A nanobody against a putative TetR family regulator

Our starting design is a nanobody that sits on a largely helical face of a putative TetR family transcriptional regulator from Actinomycetes. Every structure and outcome we discuss comes from a model's prediction, and none from an experiment.

Here is the target: MGSAERLIASMQELLWERGYSGTSPRAVQEMADVGQGSMYHHFQGKADLAVAAEHLMGRELQTQINERLSSGQTTVDKIAAFLTIDEHVLRGCRLGRLVQDTEVASNDELRAPIQTMFVWIQQNIASTLEDGRSNGEIRPDANIEALAATILAVRQGAYVLARAAQSEEPFRKAADGLIEMLTHGVCV

And here is the starting nanobody: QVQLQESGGGLVQAGGSLRVSCAASGRLSEIYDIAWFRQAPGKEREFLAAMLSFDDTVYGDSVRGRFTISRDYAKNSVDLQLDGLRPEDTAVYYCAAILIGLFSEDPESFAYWGQGTQVTVSS

A model of the two together, with the target as the first chain:
Amino acid sequence: MGSAERLIASMQELLWERGYSGTSPRAVQEMADVGQGSMYHHFQGKADLAVAAEHLMGRELQTQINERLSSGQTTVDKIAAFLTIDEHVLRGCRLGRLVQDTEVASNDELRAPIQTMFVWIQQNIASTLEDGRSNGEIRPDANIEALAATILAVRQGAYVLARAAQSEEPFRKAADGLIEMLTHGVCV
Amino acid sequence: QVQLQESGGGLVQAGGSLRVSCAASGRLSEIYDIAWFRQAPGKEREFLAAMLSFDDTVYGDSVRGRFTISRDYAKNSVDLQLDGLRPEDTAVYYCAAILIGLFSEDPESFAYWGQGTQVTVSS
Repeated sequence: MGSAERLIASMQELLWERGYSGTSPRAVQEMADVGQGSMYHHFQGKADLAVAAEHLMGRELQTQINERLSSGQTTVDKIAAFLTIDEHVLRGCRLGRLVQDTEVASNDELRAPIQTMFVWIQQNIASTLEDGRSNGEIRPDANIEALAATILAVRQGAYVLARAAQSEEPFRKAADGLIEMLTHGVCV
Repeated sequence: QVQLQESGGGLVQAGGSLRVSCAASGRLSEIYDIAWFRQAPGKEREFLAAMLSFDDTVYGDSVRGRFTISRDYAKNSVDLQLDGLRPEDTAVYYCAAILIGLFSEDPESFAYWGQGTQVTVSS
């Protein structure tokens, strides 16, 4: 693994552990076992490296989400699989953790990859629901885009509740509650 | 390391279509974005299109509207559909890999290159 790759992987881990504001270029260099000169050969600075790490984070999430949204037999099964995608619930959402950082939220270059990924997730949930509607599983009058936004929002809030409780139980409760609402209110 | 292999080139008449594919492999292929370039004899490599994070796409000015880049998740390939081909499109078509998040149209920014596939468009 080359130095650029190690820097990106280390930044990704530190962003999840400490957030953007809490991560220094020195900490990334130390974790990656890379000298300062080698870092600035590849990256202009902390923000530039963080943007690359955000893109890698998004690609990894994209793979996981595609797998979950194509699993299961029914539309509800696919949404349930999406809602339970993360074995590291108490660490928080990689994207949600970052966007709550004031420096990230106020810097368009840092914020944009996160927003693009949230849009992508909503679009893929919406596509899954639309397939369900076309197959007769979902009410014809369902507001697909609103449902997709709601599903993502519940998952983000579930992370917050789990972290506050230091327990995965609130995450599972929120997911279960949403599945129940979809099953009885949205499915045919 | 990333290894790139192009396929799908060949001979086609003007106005015709071809699909070229770039298969990416290797332990670290997922941290690279894939772009397509071409090089006609005696000319510099020309940027054609790139497949970026989140299925975002970028096209070079000369091919916008005629060429379409797409990702095949099952084959882990990035494909370029070549429509409305002209004799001027005759070239070796290359795929190339650049670190995720560092996109540039400059060939020197790309770390890995395929061997190329020949596309020949007859009058």

We number sequentially along each chain, not by an antibody scheme. In the binder's CDR1, D33 forms a salt bridge with target R59, which also makes backbone hydrogen bonds with binder E30 and Y32. Binder L28, I31 and Y32 gather around target E5. In CDR2, S53 hydrogen-bonds to target H55, while F54 lies against target G58, P113, T116, M117 and W120. CDR3 places L99 on target E5 and I8, I100 on target H55, L56 and R59, and L102 on target F43. Each mutant is built on the best design so far, the current lead, and compared with it. All substitutions are in the binder.

1. We begin with G101P and Y112R, both in CDR3, and the pair is predicted to be harmful. Originally G101 only grazes target A52 and H55, and Y112 hardly reaches target E5. The mutant cannot be placed reliably, so we have no new contacts to read. Proline may restrict the loop's shape, but we cannot separate its effect from the arginine's. We keep the starting design.

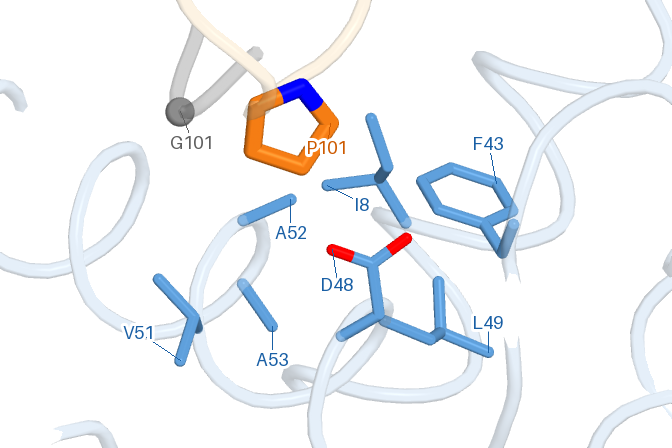
G101P is overlaid on the earlier pose near target F43, D48, V51 and A52, with the old side chain in gray, the new one in orange and target residues in blue. These views use one predicted model apiece and draw its polar contacts as dashes; some don't hold up in repeat predictions, and the text doesn't count them.

2. G101Q, in CDR3, gives a better predicted binder. Where glycine has no side chain to offer, glutamine rests against target A52 and H55 and hydrogen-bonds to H55. It plausibly fills unused space while giving the histidine a polar partner. Elsewhere, binder I31 gains contact with target I8, binder Y32 settles against target E5, and binder S53 adds a hydrogen bond to target R59. This mutant becomes the current lead.

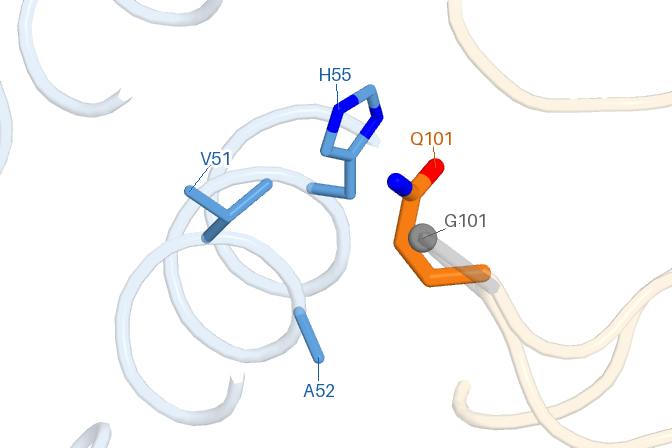
G101Q is shown with target V51, A52 and H55.

3. Y32N with D33E, in CDR1, is strongly disfavored by the calculation. In the current lead, Y32 both leans on and hydrogen-bonds to target E5, and D33 pairs with target R59. No dependable pose emerges for the mutant. Asparagine gives up the aromatic ring, and glutamate moves the charge farther out, so either could be responsible. Neither is kept.

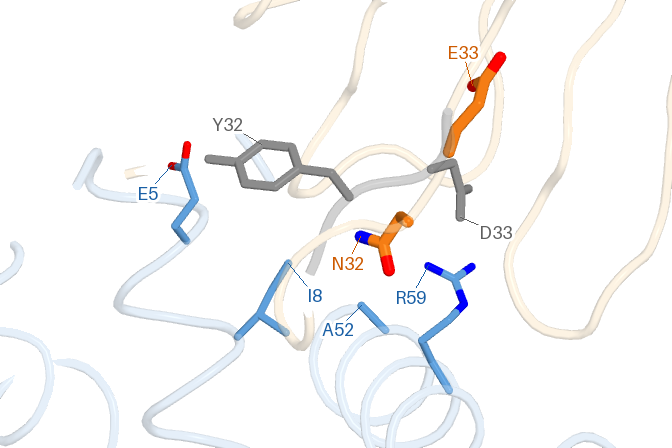
Y32N and D33E are overlaid on the earlier pose beside target E5, I8, A52 and R59.

4. With E30S in CDR1 and Q101G in CDR3, we expect a much weaker binder. E30 makes a backbone hydrogen bond with target R59 but sits near the like charge of target E60, a repulsion that serine should remove. Q101G, meanwhile, takes away the side chain that meets target A52 and H55. The mutant's placement is uncertain, and we cannot divide the blame. The current lead stands.

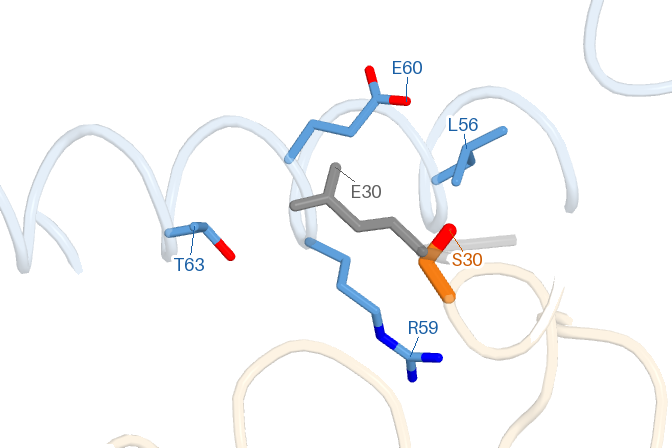
E30S appears with target L56, R59, E60 and T63.

5. F54I, in CDR2, is predicted to be harmless, with no real gain either. Isoleucine keeps the ring's contacts with target P113, T116 and M117 but loses those with H55 and G58. Binder I100 also shifts from target R59 to L56, and binder S53 loses its hydrogen bond to R59. This patch apparently accepts a nonpolar side chain that is not aromatic. The current lead retains F54.

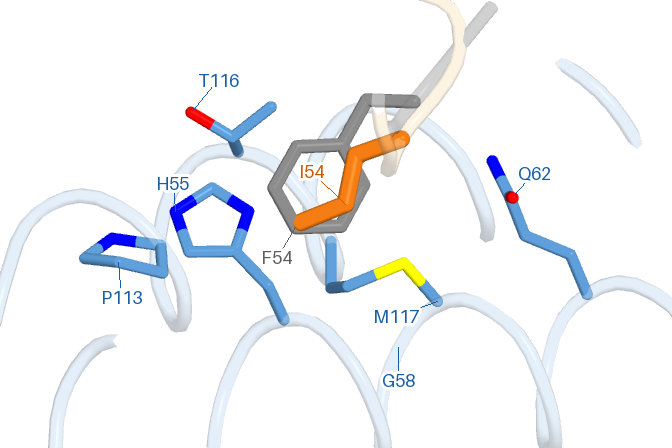
F54I is drawn among target H55, G58, P113, T116 and M117.

6. I100G, in CDR3, makes a far poorer predicted binder. The isoleucine lies against target H55 and R59, and with glycine the model finds no convincing arrangement. We can infer a cost from losing that nonpolar surface, from loosening the loop, or from both. I100 stays.

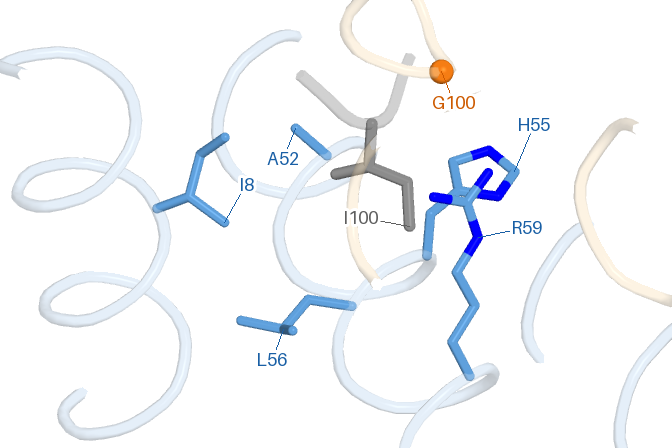
I100G is shown near target I8, A52, H55, L56 and R59.

7. The calculation strongly disfavors F54Y, in CDR2. Phenylalanine nestles among target H55, G58, P113, T116 and M117, whereas the tyrosine mutant has no reliable placement. The only chemical difference is a hydroxyl, which may not fit or may be costly to bury in this largely nonpolar patch. We leave it behind.

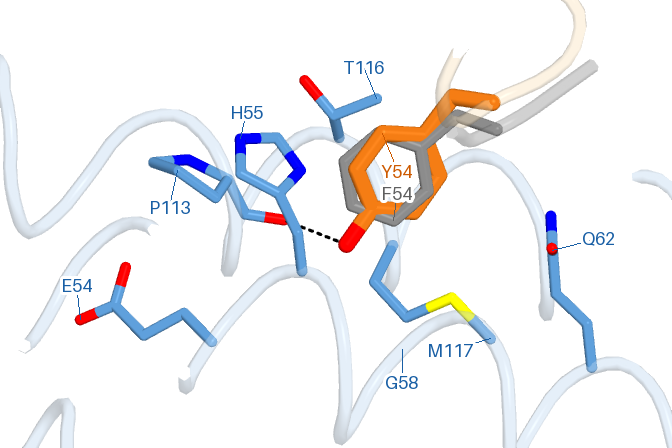
F54Y appears beside target E54, H55, G58, P113, T116 and M117.

8. D33H, in CDR1, is predicted to be very harmful. Aspartate offers a negative charge to target R59, while histidine is bulkier and usually neutral. Loss of the salt bridge is a reasonable explanation, although we have no trustworthy structure of the mutant to check it against. D33 remains.

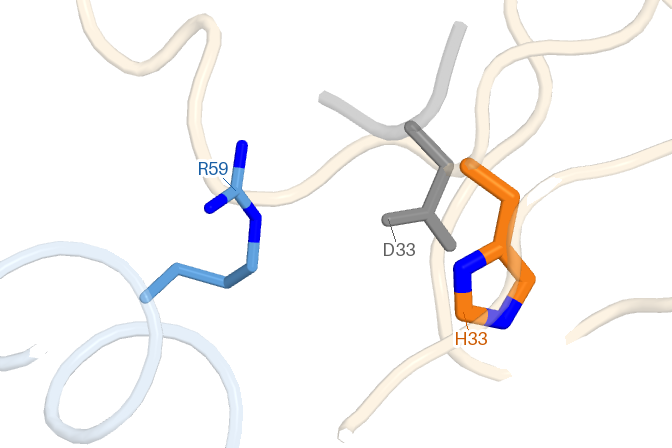
D33H is drawn with target R59.

9. F54L, in CDR2, is expected to be a much stronger binder. Leucine meets the same target residues as phenylalanine: H55, G58, P113, T116 and M117. Binder Y73, in the framework, gains contact with target T63. As with F54I, binder I100 moves from target R59 to L56, and binder S53 loses its bond to R59. The contacts alone do not explain so large a gain, but leucine keeps H55 and G58 where isoleucine does not, which suggests that shape matters. The current lead now carries G101Q and F54L.

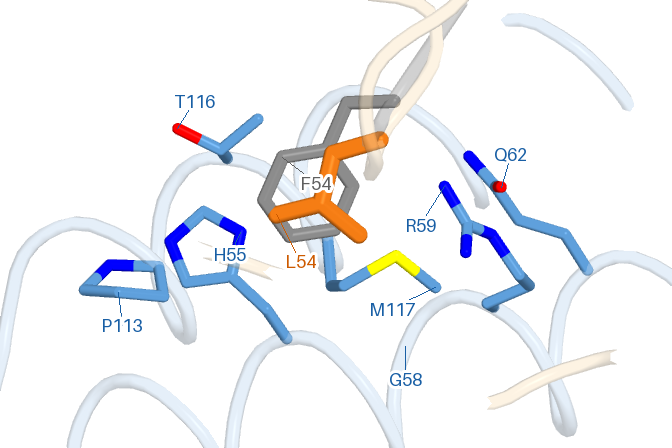
F54L is shown among target H55, G58, P113, T116 and M117.

10. D33N, in CDR1, gives a much poorer predicted binder. Asparagine is nearly the same size as aspartate and still hydrogen-bonds to target R59, but the salt bridge is gone. Other contacts shift too: binder S29 and I100 pick up target R59, while binder E30 and Y73 let go of target T63. Together with D33H, this suggests that the charge itself matters. We keep aspartate.

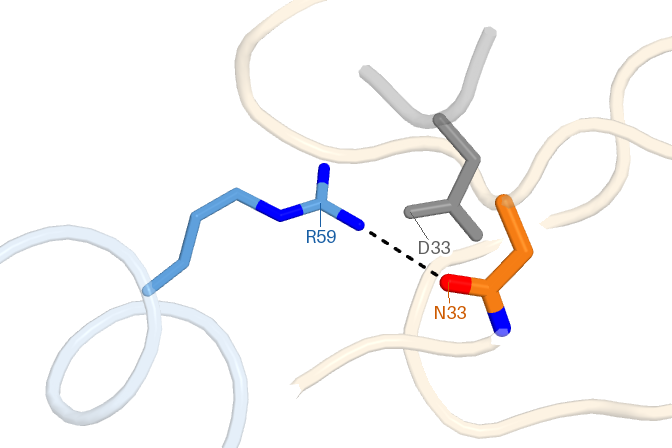
D33N appears beside target R59.

11. Combining S53T in CDR2 with Q101G in CDR3 is heavily disfavored by the calculation. Threonine preserves serine's contact and hydrogen bond with target H55. Glycine loses glutamine's hydrogen bond and only skims target V51, A52 and H55. That points toward position 101, consistent with mutant 2, but S53T is not tested alone and may contribute. The current lead is unchanged.

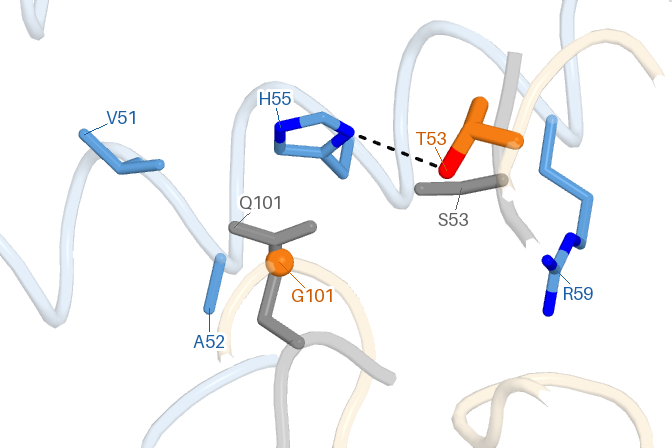
Q101G and S53T are drawn with target V51, A52, H55 and R59.

12. L54N, in CDR2, is predicted to do a great deal of harm. Leucine covers the patch around target P113 and M117, and the mutant cannot be positioned with confidence. Asparagine has a similar branched outline but is polar, so the likely cost is putting an amide where hydrocarbon fits better. L54 stays.

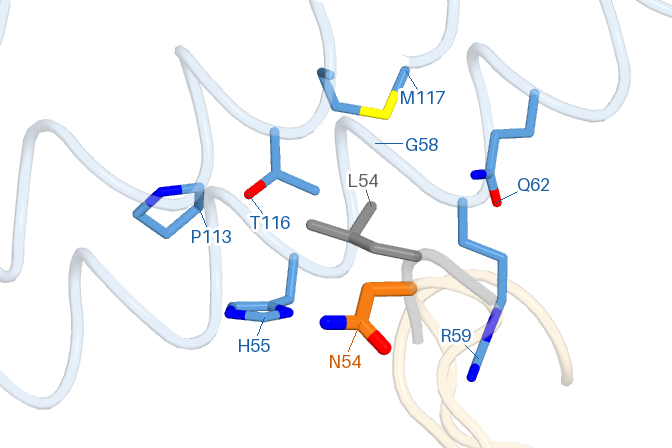
L54N is overlaid on the earlier pose near target H55, G58, P113, T116 and M117.

13. Y32Q with D33Q, in CDR1, is expected to bind far more weakly. The pair removes both the ring lying on target E5 and the charge facing target R59, and no credible pose results. The single substitutions at position 33 suggest that losing the charge could be enough, so we learn little about Y32 itself. Neither substitution goes forward.

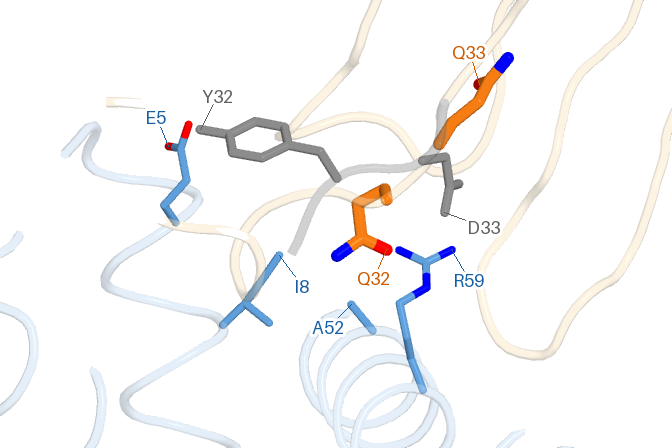
Y32Q and D33Q are overlaid on the earlier pose with target E5, I8, A52 and R59.

14. Q101A, in CDR3, is a far poorer predicted binder. Alanine still touches target A52 and H55, but its methyl group cannot hydrogen-bond to the histidine. Binder L99 also loses target A4 and I8, and binder E30 loses its bond to target T63. Simply touching this spot seems insufficient, with glutamine's reach and polar tip probably adding something important. We retain Q101.

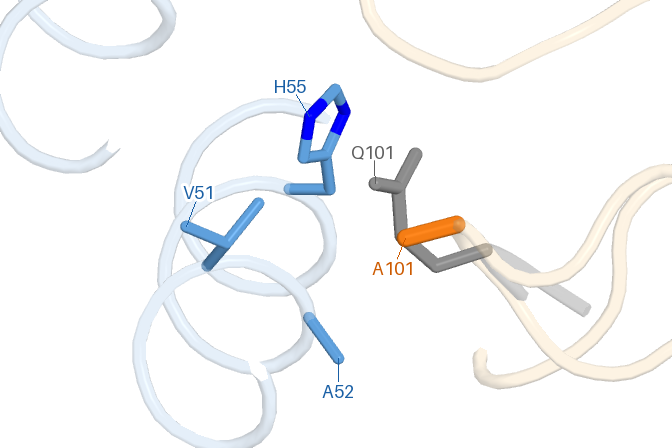
Q101A is shown beside target V51, A52 and H55.

15. S53V, in CDR2, is sharply disfavored by the calculation. Serine sits against target H55 and hydrogen-bonds to it, while the valine mutant's position is unresolved. Valine has no hydroxyl and adds branched bulk, so either a lost bond or crowding could explain the result. Serine remains.

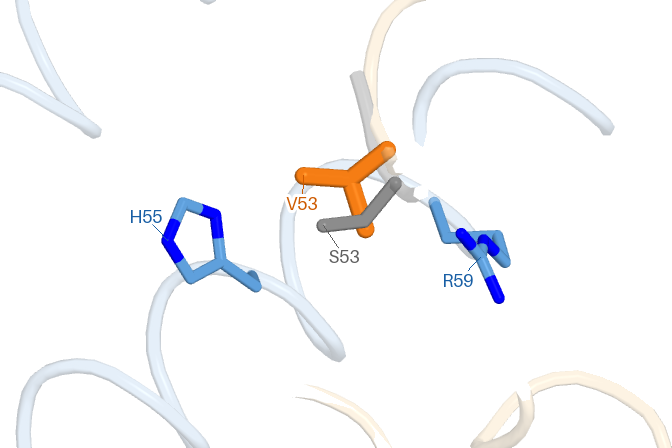
S53V appears with target H55 and R59.

16. E30G, in CDR1, is predicted to be severely harmful. In the current lead, E30 makes its backbone hydrogen bond with target R59, hydrogen-bonds to target T63, and rests against target E60 despite their like charges. The mutant gives no reliable pose. Any relief from repulsion is apparently outweighed, perhaps by lost contacts or a more flexible loop. We keep E30.

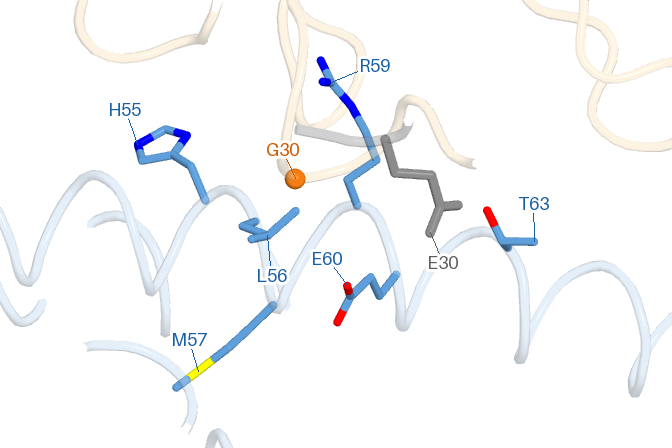
E30G is overlaid on the earlier pose near target L56, R59, E60 and T63.

17. I31F in CDR1, together with L102R in CDR3, is favored by the calculation. Phenylalanine keeps isoleucine's contacts with target E5, I8 and L56 and extends to M1 and A9. At position 102, leucine in the current lead only brushes target H42. Arginine hydrogen-bonds to that residue's backbone, lies against target F43 and forms a salt bridge with target D48. Some contacts are lost, those of binder E30 with target T63 and of binder Y73 with target T63, along with Y73's packing against target Q62. Broader nonpolar coverage and a new charge pair are both plausible benefits, but neither is isolated. We carry both substitutions forward.

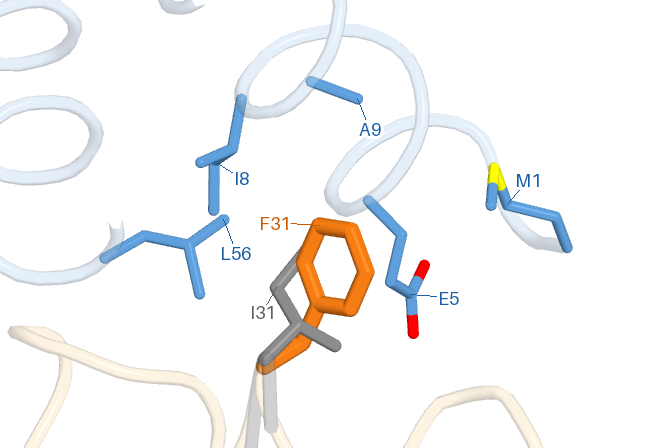
I31F is drawn among target M1, E5, I8, A9 and L56.

The best design overall therefore carries I31F, F54L, G101Q and L102R. It is a far better predicted binder than the starting nanobody, and its interface is modelled with confidence.

Here is its sequence: QVQLQESGGGLVQAGGSLRVSCAASGRLSEFYDIAWFRQAPGKEREFLAAMLSLDDTVYGDSVRGRFTISRDYAKNSVDLQLDGLRPEDTAVYYCAAILIQRFSEDPESFAYWGQGTQVTVSS

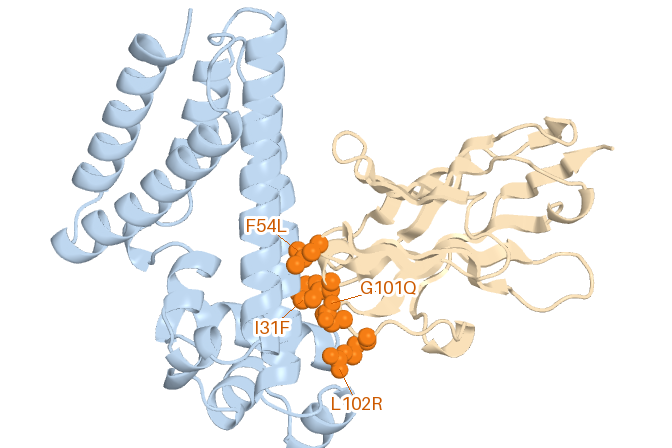
The whole final complex shows the target in pale blue and the binder in pale orange, with side chains that differ from the start as orange spheres.

So what does this target want from a binder? The predictions favor an interface centered on target H55 and R59. Facing R59, they favor a negatively charged aspartate at binder position 33, supported by backbone hydrogen bonds at binder E30 and Y32. Around H55, they favor a small hydrogen-bonding serine at 53, nonpolar bulk at 100 and glutamine's longer polar side chain at 101. The patch around target P113, T116 and M117 calls for a nonpolar residue at binder position 54, with leucine the best of those tried. At the edges, an aromatic ring at 31 and an arginine at 102, reaching target D48, are favored as a pair.

The predictions argue against neutralizing binder position 33, putting tyrosine or asparagine at 54, putting valine at 53, shortening 101, or cutting 30 or 100 back to glycine. They also disfavor both mutants that replace Y32, though each changes D33 as well, so the tyrosine's own contribution remains uncertain.